The surface this binder covered lay on a bacterial four-helix bundle protein. It combined a stretch of helix near the target's C-terminus, where charged side chains bordered hydrophobic ones, with an adjoining patch near its N-terminus.

Target sequence: MAKFSSFEEIISWQKSRELNKDIYNITNKNSSFSKDFGLRDQIRRSSISISSNIAEGFERETTKEFIRFLYIAKASSGEFRSQLYLAFDLDYMTKDEFSKLNLKVNEVSKLISGLIIYLNSTL

Starting design, a 71-residue minibinder: DDDDEDKRFEKFLRRVLKFVKKLKKENGGSSKLTEEQKEEVKKEAAKYAKEDVGEGESLENIMALFLKQFV

Structure prediction before any mutation:
């Protein structure tokens, strides 16, 4: 990948890393959320999946493989966003916390889309 | 709505990348743009953003990050 020398340079990865930290803090902070092992573990897993698939796709041999993993990362961002609504409906987070996380995951999703479009343009 | 916004954002990105490709072709296919050409991309991208996405949209930061990353 001539544009990047490492996945750490990819802005969508950097932003997804921030999202991972945020969701771990929120799921640890609220006692009801932290005791809901089902949702807590699922939303953490979907968040980690975003950054993990960006990094794994980057380490693949071909641009087409990278794009495939980026679509998986984008799908995980949708799963995460759906779970945010449930966590909010259950009062596991404040409106400000929900709004901030929702904006962050939407930003990550759009940055992933931008990377996909860029990579397709290099084929 | 969200689908419409995503399509407008994607249209914007494709236009920017097409313009970048045009400039690289003028350089004989070089992968690098001159600093003057980078300024031309920023001006053209600002024009496309107004046309495709609109002013005051929450996408300004994302567009700036895209330009920083890929231009």
């Amino acid at each position: 990948m001539a544009k990047f020398s490492s996945f750490e340079e990819i802005i969508s990865w950097q932003k997804s890393r921030e999202l991972n930290k945020d969701i771990y803090n929120i799921t640890n902070k609220n006692s009801s959320f932290s005791k809901d092992f089902g949702l807590r573990d699922q939303i953490r897993r979907s968040s980690i999946s975003i950054s993990s698939n960006i990094a794994e796709g980057f380490e693949r041999e071909t641009t087409k493989e990278f794009i495939r993993f980026l679509y998986i990362a984008k799908a995980s961002s949708g799963e995460f966003r759906s779970q945010l609504y449930l966590a909010f409906d259950l009062d596991y987070m404040t409106k400000d916390e929900f709004s901030k996380l929702n904006l962050k995951v939407n930003e990550v999703s759009k940055l992933i889309s931008g990377l996909i479009i860029y990579l397709n343009s290099t084929l | 709505d969200d689908d419409d916004e995503d399509k407008r954002f994607e249209k914007f990105l494709r236009r920017v990348l097409k313009f970048v490709k045009k400039l690289k072709k003028e350089n004989g296919g070089s992968s690098k743009l001159t600093e003057e050409q980078k300024e031309e991309v920023k001006k053209e991208a600002a024009k496309y953003a107004k046309e495709d996405v609109g002013e005051g949209e929450s996408l300004e930061n994302i567009m700036a990050l895209f330009l920083k990353q890929f231009v």

Helices 1 and 3 of the binder made the contacts. Each candidate carried one swap in the binder and was compared with the reference, the best design up to that point. All structures and changes in binding came from computation, not measurement.

The first candidate was Ile62Ala, in helix 3, where isoleucine rested against the target's Glu107, Lys110 and Leu111. Computed binding was about unaltered, and the reference stayed. Alanine reached only Lys110, suggesting that the other contacts contributed little.

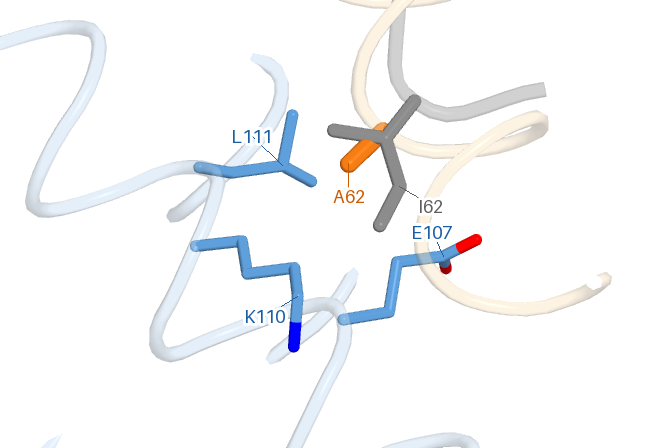
Ile62Ala beside the target's Glu107, Lys110 and Leu111, with the old side chain gray, the new one orange and target residues blue. Throughout, dashed lines are the polar contacts of just the one model drawn; a bond that most other predictions lack is treated as absent in the text.

Ser30Lys changed a loop residue with no steady target contact. Predicted binding strength seemed level with the reference, so the swap was set aside. Lysine made no lasting contact either, although the binder's Arg14 now touched the target's Ile117.

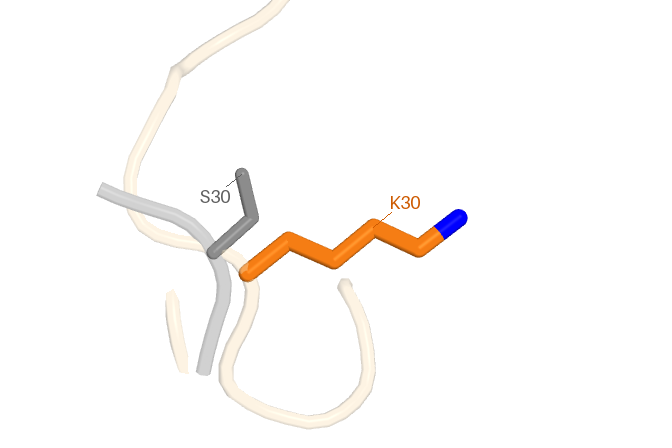
Ser30Lys, with no target residue close enough to show.

Leu65Met replaced a helix 3 leucine lying against the target's Ile11 and Leu111. In the model it appeared inconsequential for binding and was not kept. The longer, flexible methionine held both contacts and also reached the target's Lys15 and Glu107, apparently without benefit.

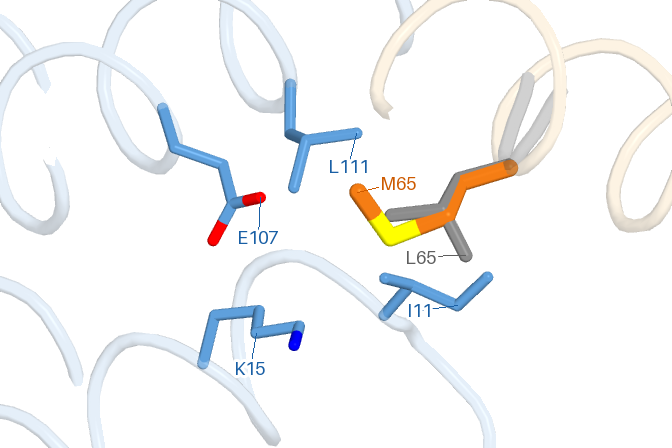
Leu65Met with the target's Ile11, Lys15, Glu107 and Leu111.

Leu59Val shortened a helix 3 side chain that touched the target's Lys110. The calculation gave much the same binding, leaving the reference in place. Valine lost that contact, and the binder's Ile62 lost the target's Leu111, so neither seemed essential.

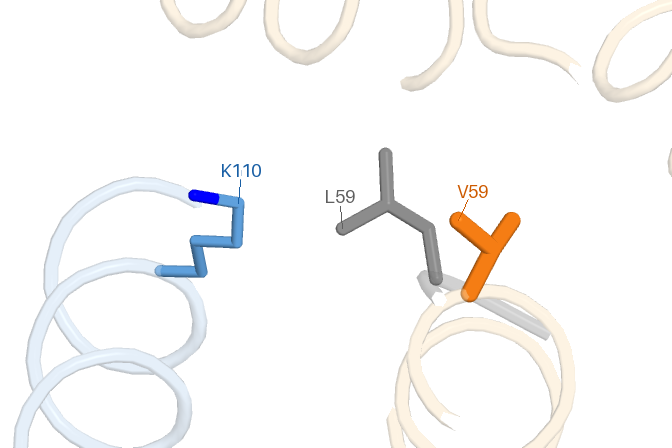
Leu59Val near the target's Lys110.

Leu13Glu put a charge in helix 1, where leucine packed against the target's Ile117. Predicted binding fell far below that of the reference, and the swap was dropped. The complex could not be modelled with confidence. Burying a carboxylate against a hydrophobic surface, away from water, was probably too costly.

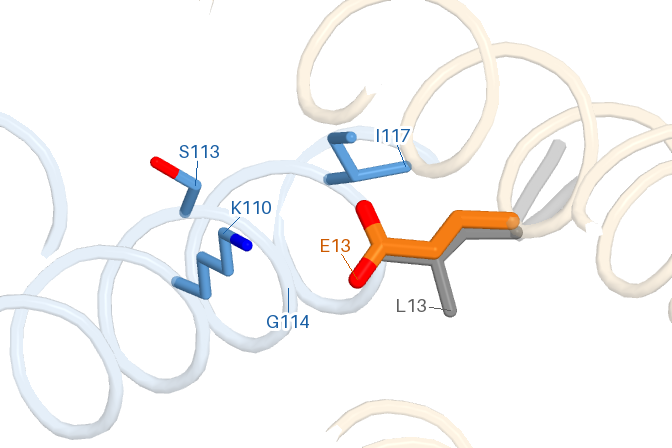
Leu13Glu with the target's Lys110, Ser113, Gly114 and Ile117.

One turn along, Leu17Gln replaced a leucine touching the target's Ile117 and Tyr118. It was predicted to be unfavorable to binding and was discarded. No reliable binding arrangement emerged, but a polar amide was plausibly a poor substitute for leucine against these largely nonpolar side chains.

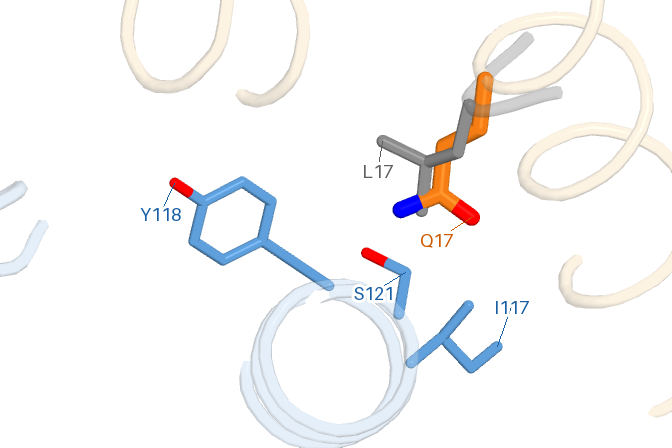
Leu17Gln with the target's Ile117, Tyr118 and Ser121.

Gly56Asn added a side chain at a loop position with no stable target contact. Computed binding was tighter, and this candidate became the reference. Asparagine also stayed clear of the target. Elsewhere, the binder's Arg14 gained the target's Ile117, while the binder's Phe70 lost the target's Lys3. These shifts did not explain the gain, since the same Arg14 contact had accompanied Ser30Lys without helping.

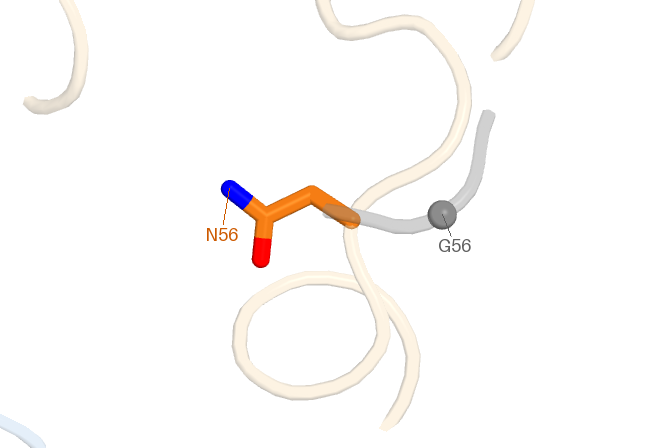
Gly56Asn, with no target residue near enough to draw.

Phe70Tyr added a hydroxyl to a helix 3 ring that sat against the target's Phe4, Leu115 and Tyr118. Predicted binding strength was higher than for the reference, so the swap joined Gly56Asn. Tyrosine touched the same residues, leaving the cause unclear. Its hydroxyl may have suited a partly exposed edge while the ring preserved the packing.

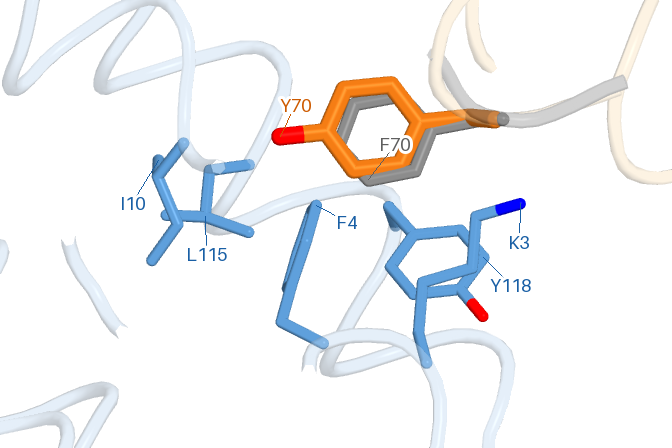
Phe70Tyr among the target's Lys3, Phe4, Ile10, Leu115 and Tyr118.

Ile62Val trimmed the isoleucine contacting the target's Glu107, Lys110 and Leu111. It seemed to matter little to modelled binding and was not adopted. Valine kept those contacts, though the binder's Glu5 lost its salt bridge to Lys110. As with alanine, this position appeared to tolerate a smaller side chain.

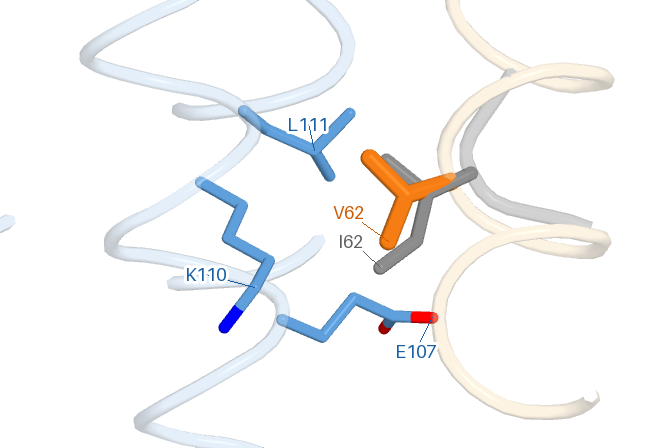
Ile62Val beside the target's Glu107, Lys110 and Leu111.

Leu59Phe placed a ring where leucine met the target's Lys110. Computed binding was weaker, and leucine stayed. Phenylalanine made no steady target contact. Valine had lost the same contact harmlessly, so the ring's bulk or shape was the likelier problem.

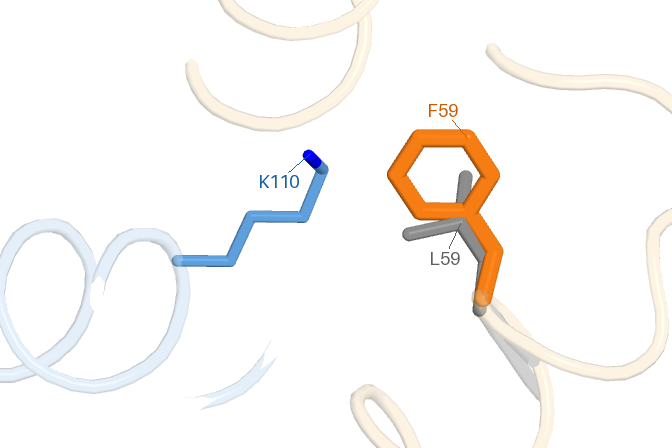
Leu59Phe near the target's Lys110.

Glu5Gly removed a helix 1 side chain that both packed against the target's Lys110 and formed a salt bridge with it. Predicted binding strength was lower than for the reference, which was retained. Glycine had no lasting contact with the target. The missing charge could have been responsible, as could glycine's tendency to loosen helices.

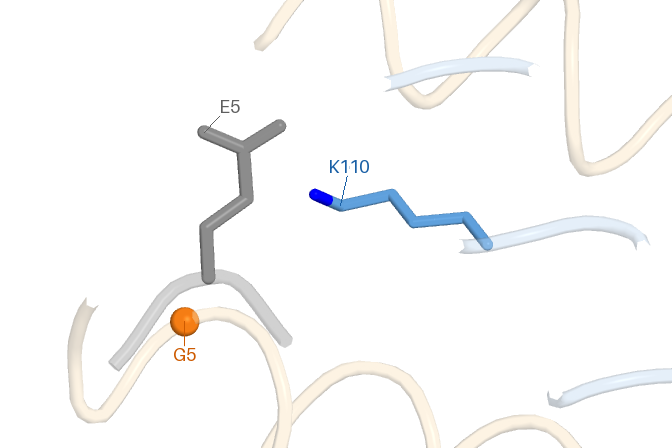
Glu5Gly beside the target's Lys110.

Glu5Tyr exchanged that same partner of the target's Lys110 for an aromatic residue. This was modelled as unfavorable to binding and was left behind. Tyrosine still lay against Lys110 but could not form a salt bridge, and the binder's Arg14 lost the target's Ile117. Both swaps at position 5 suggested that negative charge helped, though Ile62Val had shown that this particular bridge could lapse at little predicted cost.

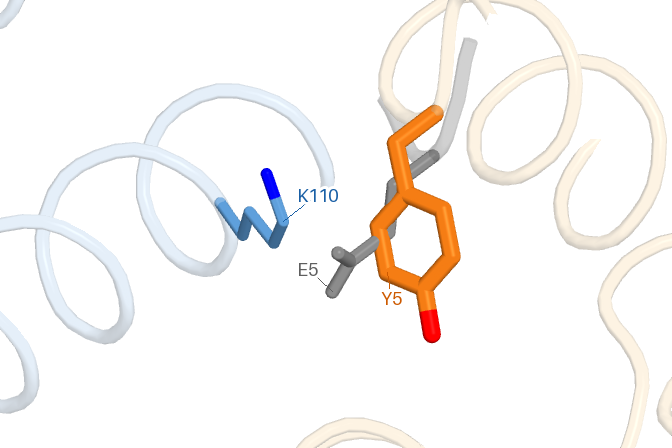
Glu5Tyr beside the target's Lys110.

Leu13Val shortened the helix 1 leucine resting on the target's Ile117. The calculation gave tighter binding, and the swap was carried forward with Gly56Asn and Phe70Tyr. Valine kept Ile117 and also touched the target's Gly114. Glycine leaves a helix surface exposed, and compact valine perhaps settled closer there while remaining hydrophobic, unlike glutamate.

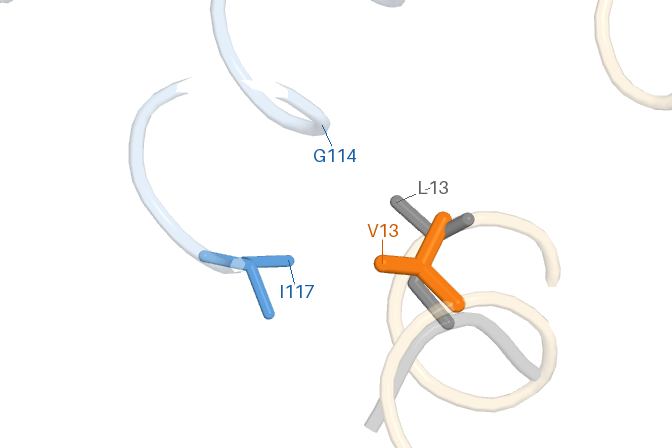
Leu13Val with the target's Gly114 and Ile117.

Gln69Tyr altered a well-connected residue in helix 3. Glutamine packed against the target's Phe4, Ile10 and Ile11, hydrogen-bonded to the backbone of the target's Glu9 and Ile11, and used its own backbone to bond to the target's Lys3. Predicted binding was far weaker than for the reference, so glutamine stayed. Tyrosine retained only the packing on Ile11, probably because a bulky ring could not reproduce the amide's hydrogen bonds.

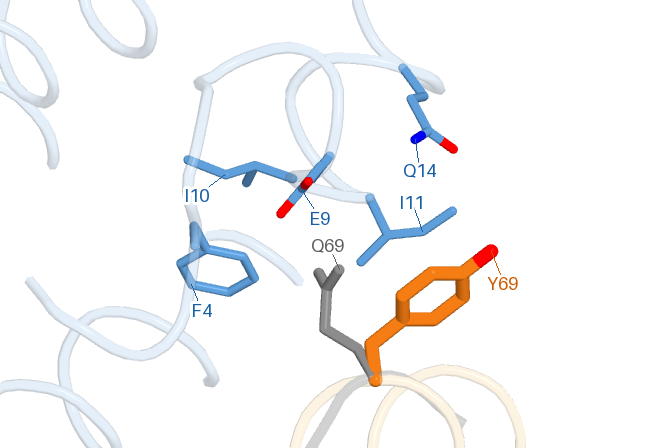
Gln69Tyr with the target's Phe4, Glu9, Ile10, Ile11 and Gln14.

Phe9Asp replaced a helix 1 ring lying against the target's Lys110. It appeared highly unfavorable to modelled binding and was rejected. No dependable structure of the complex was obtained. An acid near a lysine can look attractive, but the ring had likely covered the lysine's hydrocarbon stem and may have supported the binder's own fold, roles that aspartate would fill poorly.

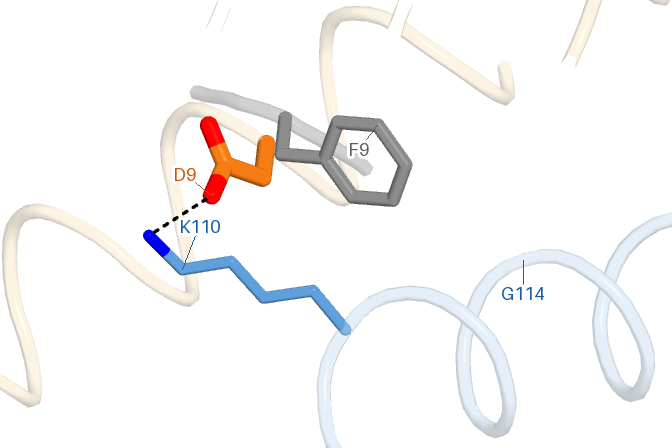
Phe9Asp near the target's Lys110 and Gly114.

Gln69Leu put a nonpolar residue of similar size in place of the glutamine bonded to the target's N-terminal patch. Computed binding was much weaker, and the reference stood. Leucine kept the backbone bond to the target's Lys3 and the packing on Ile11, but lost the target's Phe4 and Ile10 and the bonds to Glu9 and Ile11. A new hydrogen bond from the binder's Glu10 to the target's Ser113 did not compensate. Tyrosine and leucine both lacked the amide, which pointed to its hydrogen bonds as the key.

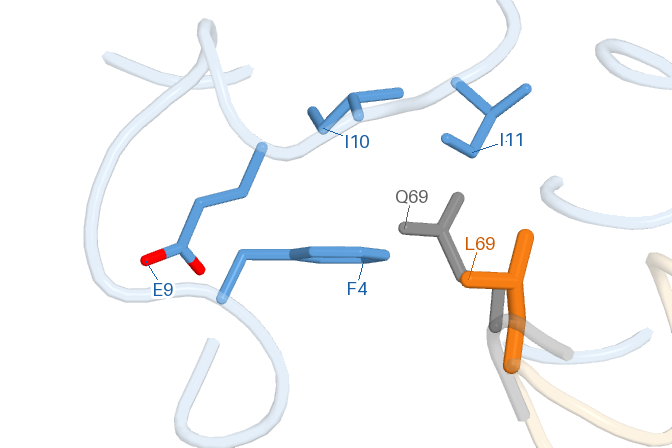
Gln69Leu with the target's Phe4, Glu9, Ile10 and Ile11.

The best design overall was Leu13Val + Gly56Asn + Phe70Tyr. It was predicted to bind far better than the starting design, with a confidently modelled interface.

Final sequence: DDDDEDKRFEKFVRRVLKFVKKLKKENGGSSKLTEEQKEEVKKEAAKYAKEDVGENESLENIMALFLKQYV

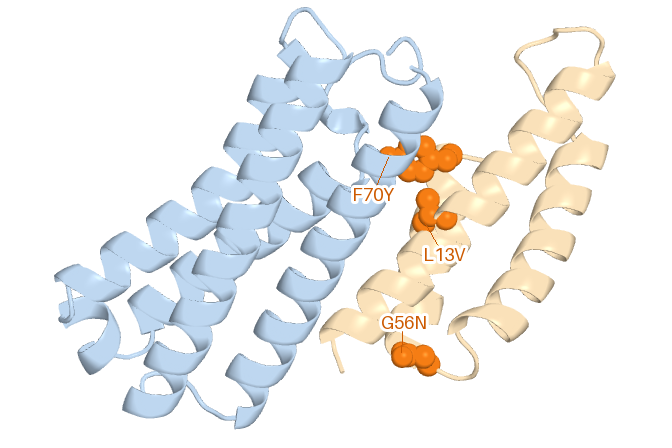
The final complex, with the target pale blue, the binder pale orange and the side chains that differ from the start as orange spheres.

Against this target, the predictions favored hydrophobic cover for its C-terminal helix and precise hydrogen bonding to its N-terminal patch. In binder helix 1, that meant a ring at position 9 against the target's Lys110, compact valine at 13 over the target's Gly114 and Ile117, and leucine at 17 against the target's Ile117 and Tyr118. Glutamate was preferred at position 5, near the charge of Lys110. In helix 3, the predictions favored glutamine at 69 to bond with the target's backbone, and tyrosine at 70 against the target's Phe4, Leu115 and Tyr118. Asparagine at loop position 56 helped for reasons the contacts left open.

Binder positions 59 and 62 tolerated smaller side chains, and 65 accepted methionine, all without predicted gain. The changes the predictions disfavored were acids at 9 or 13, a polar amide at 17, a bulky ring at 59, and the loss of either glutamate at 5 or glutamine at 69.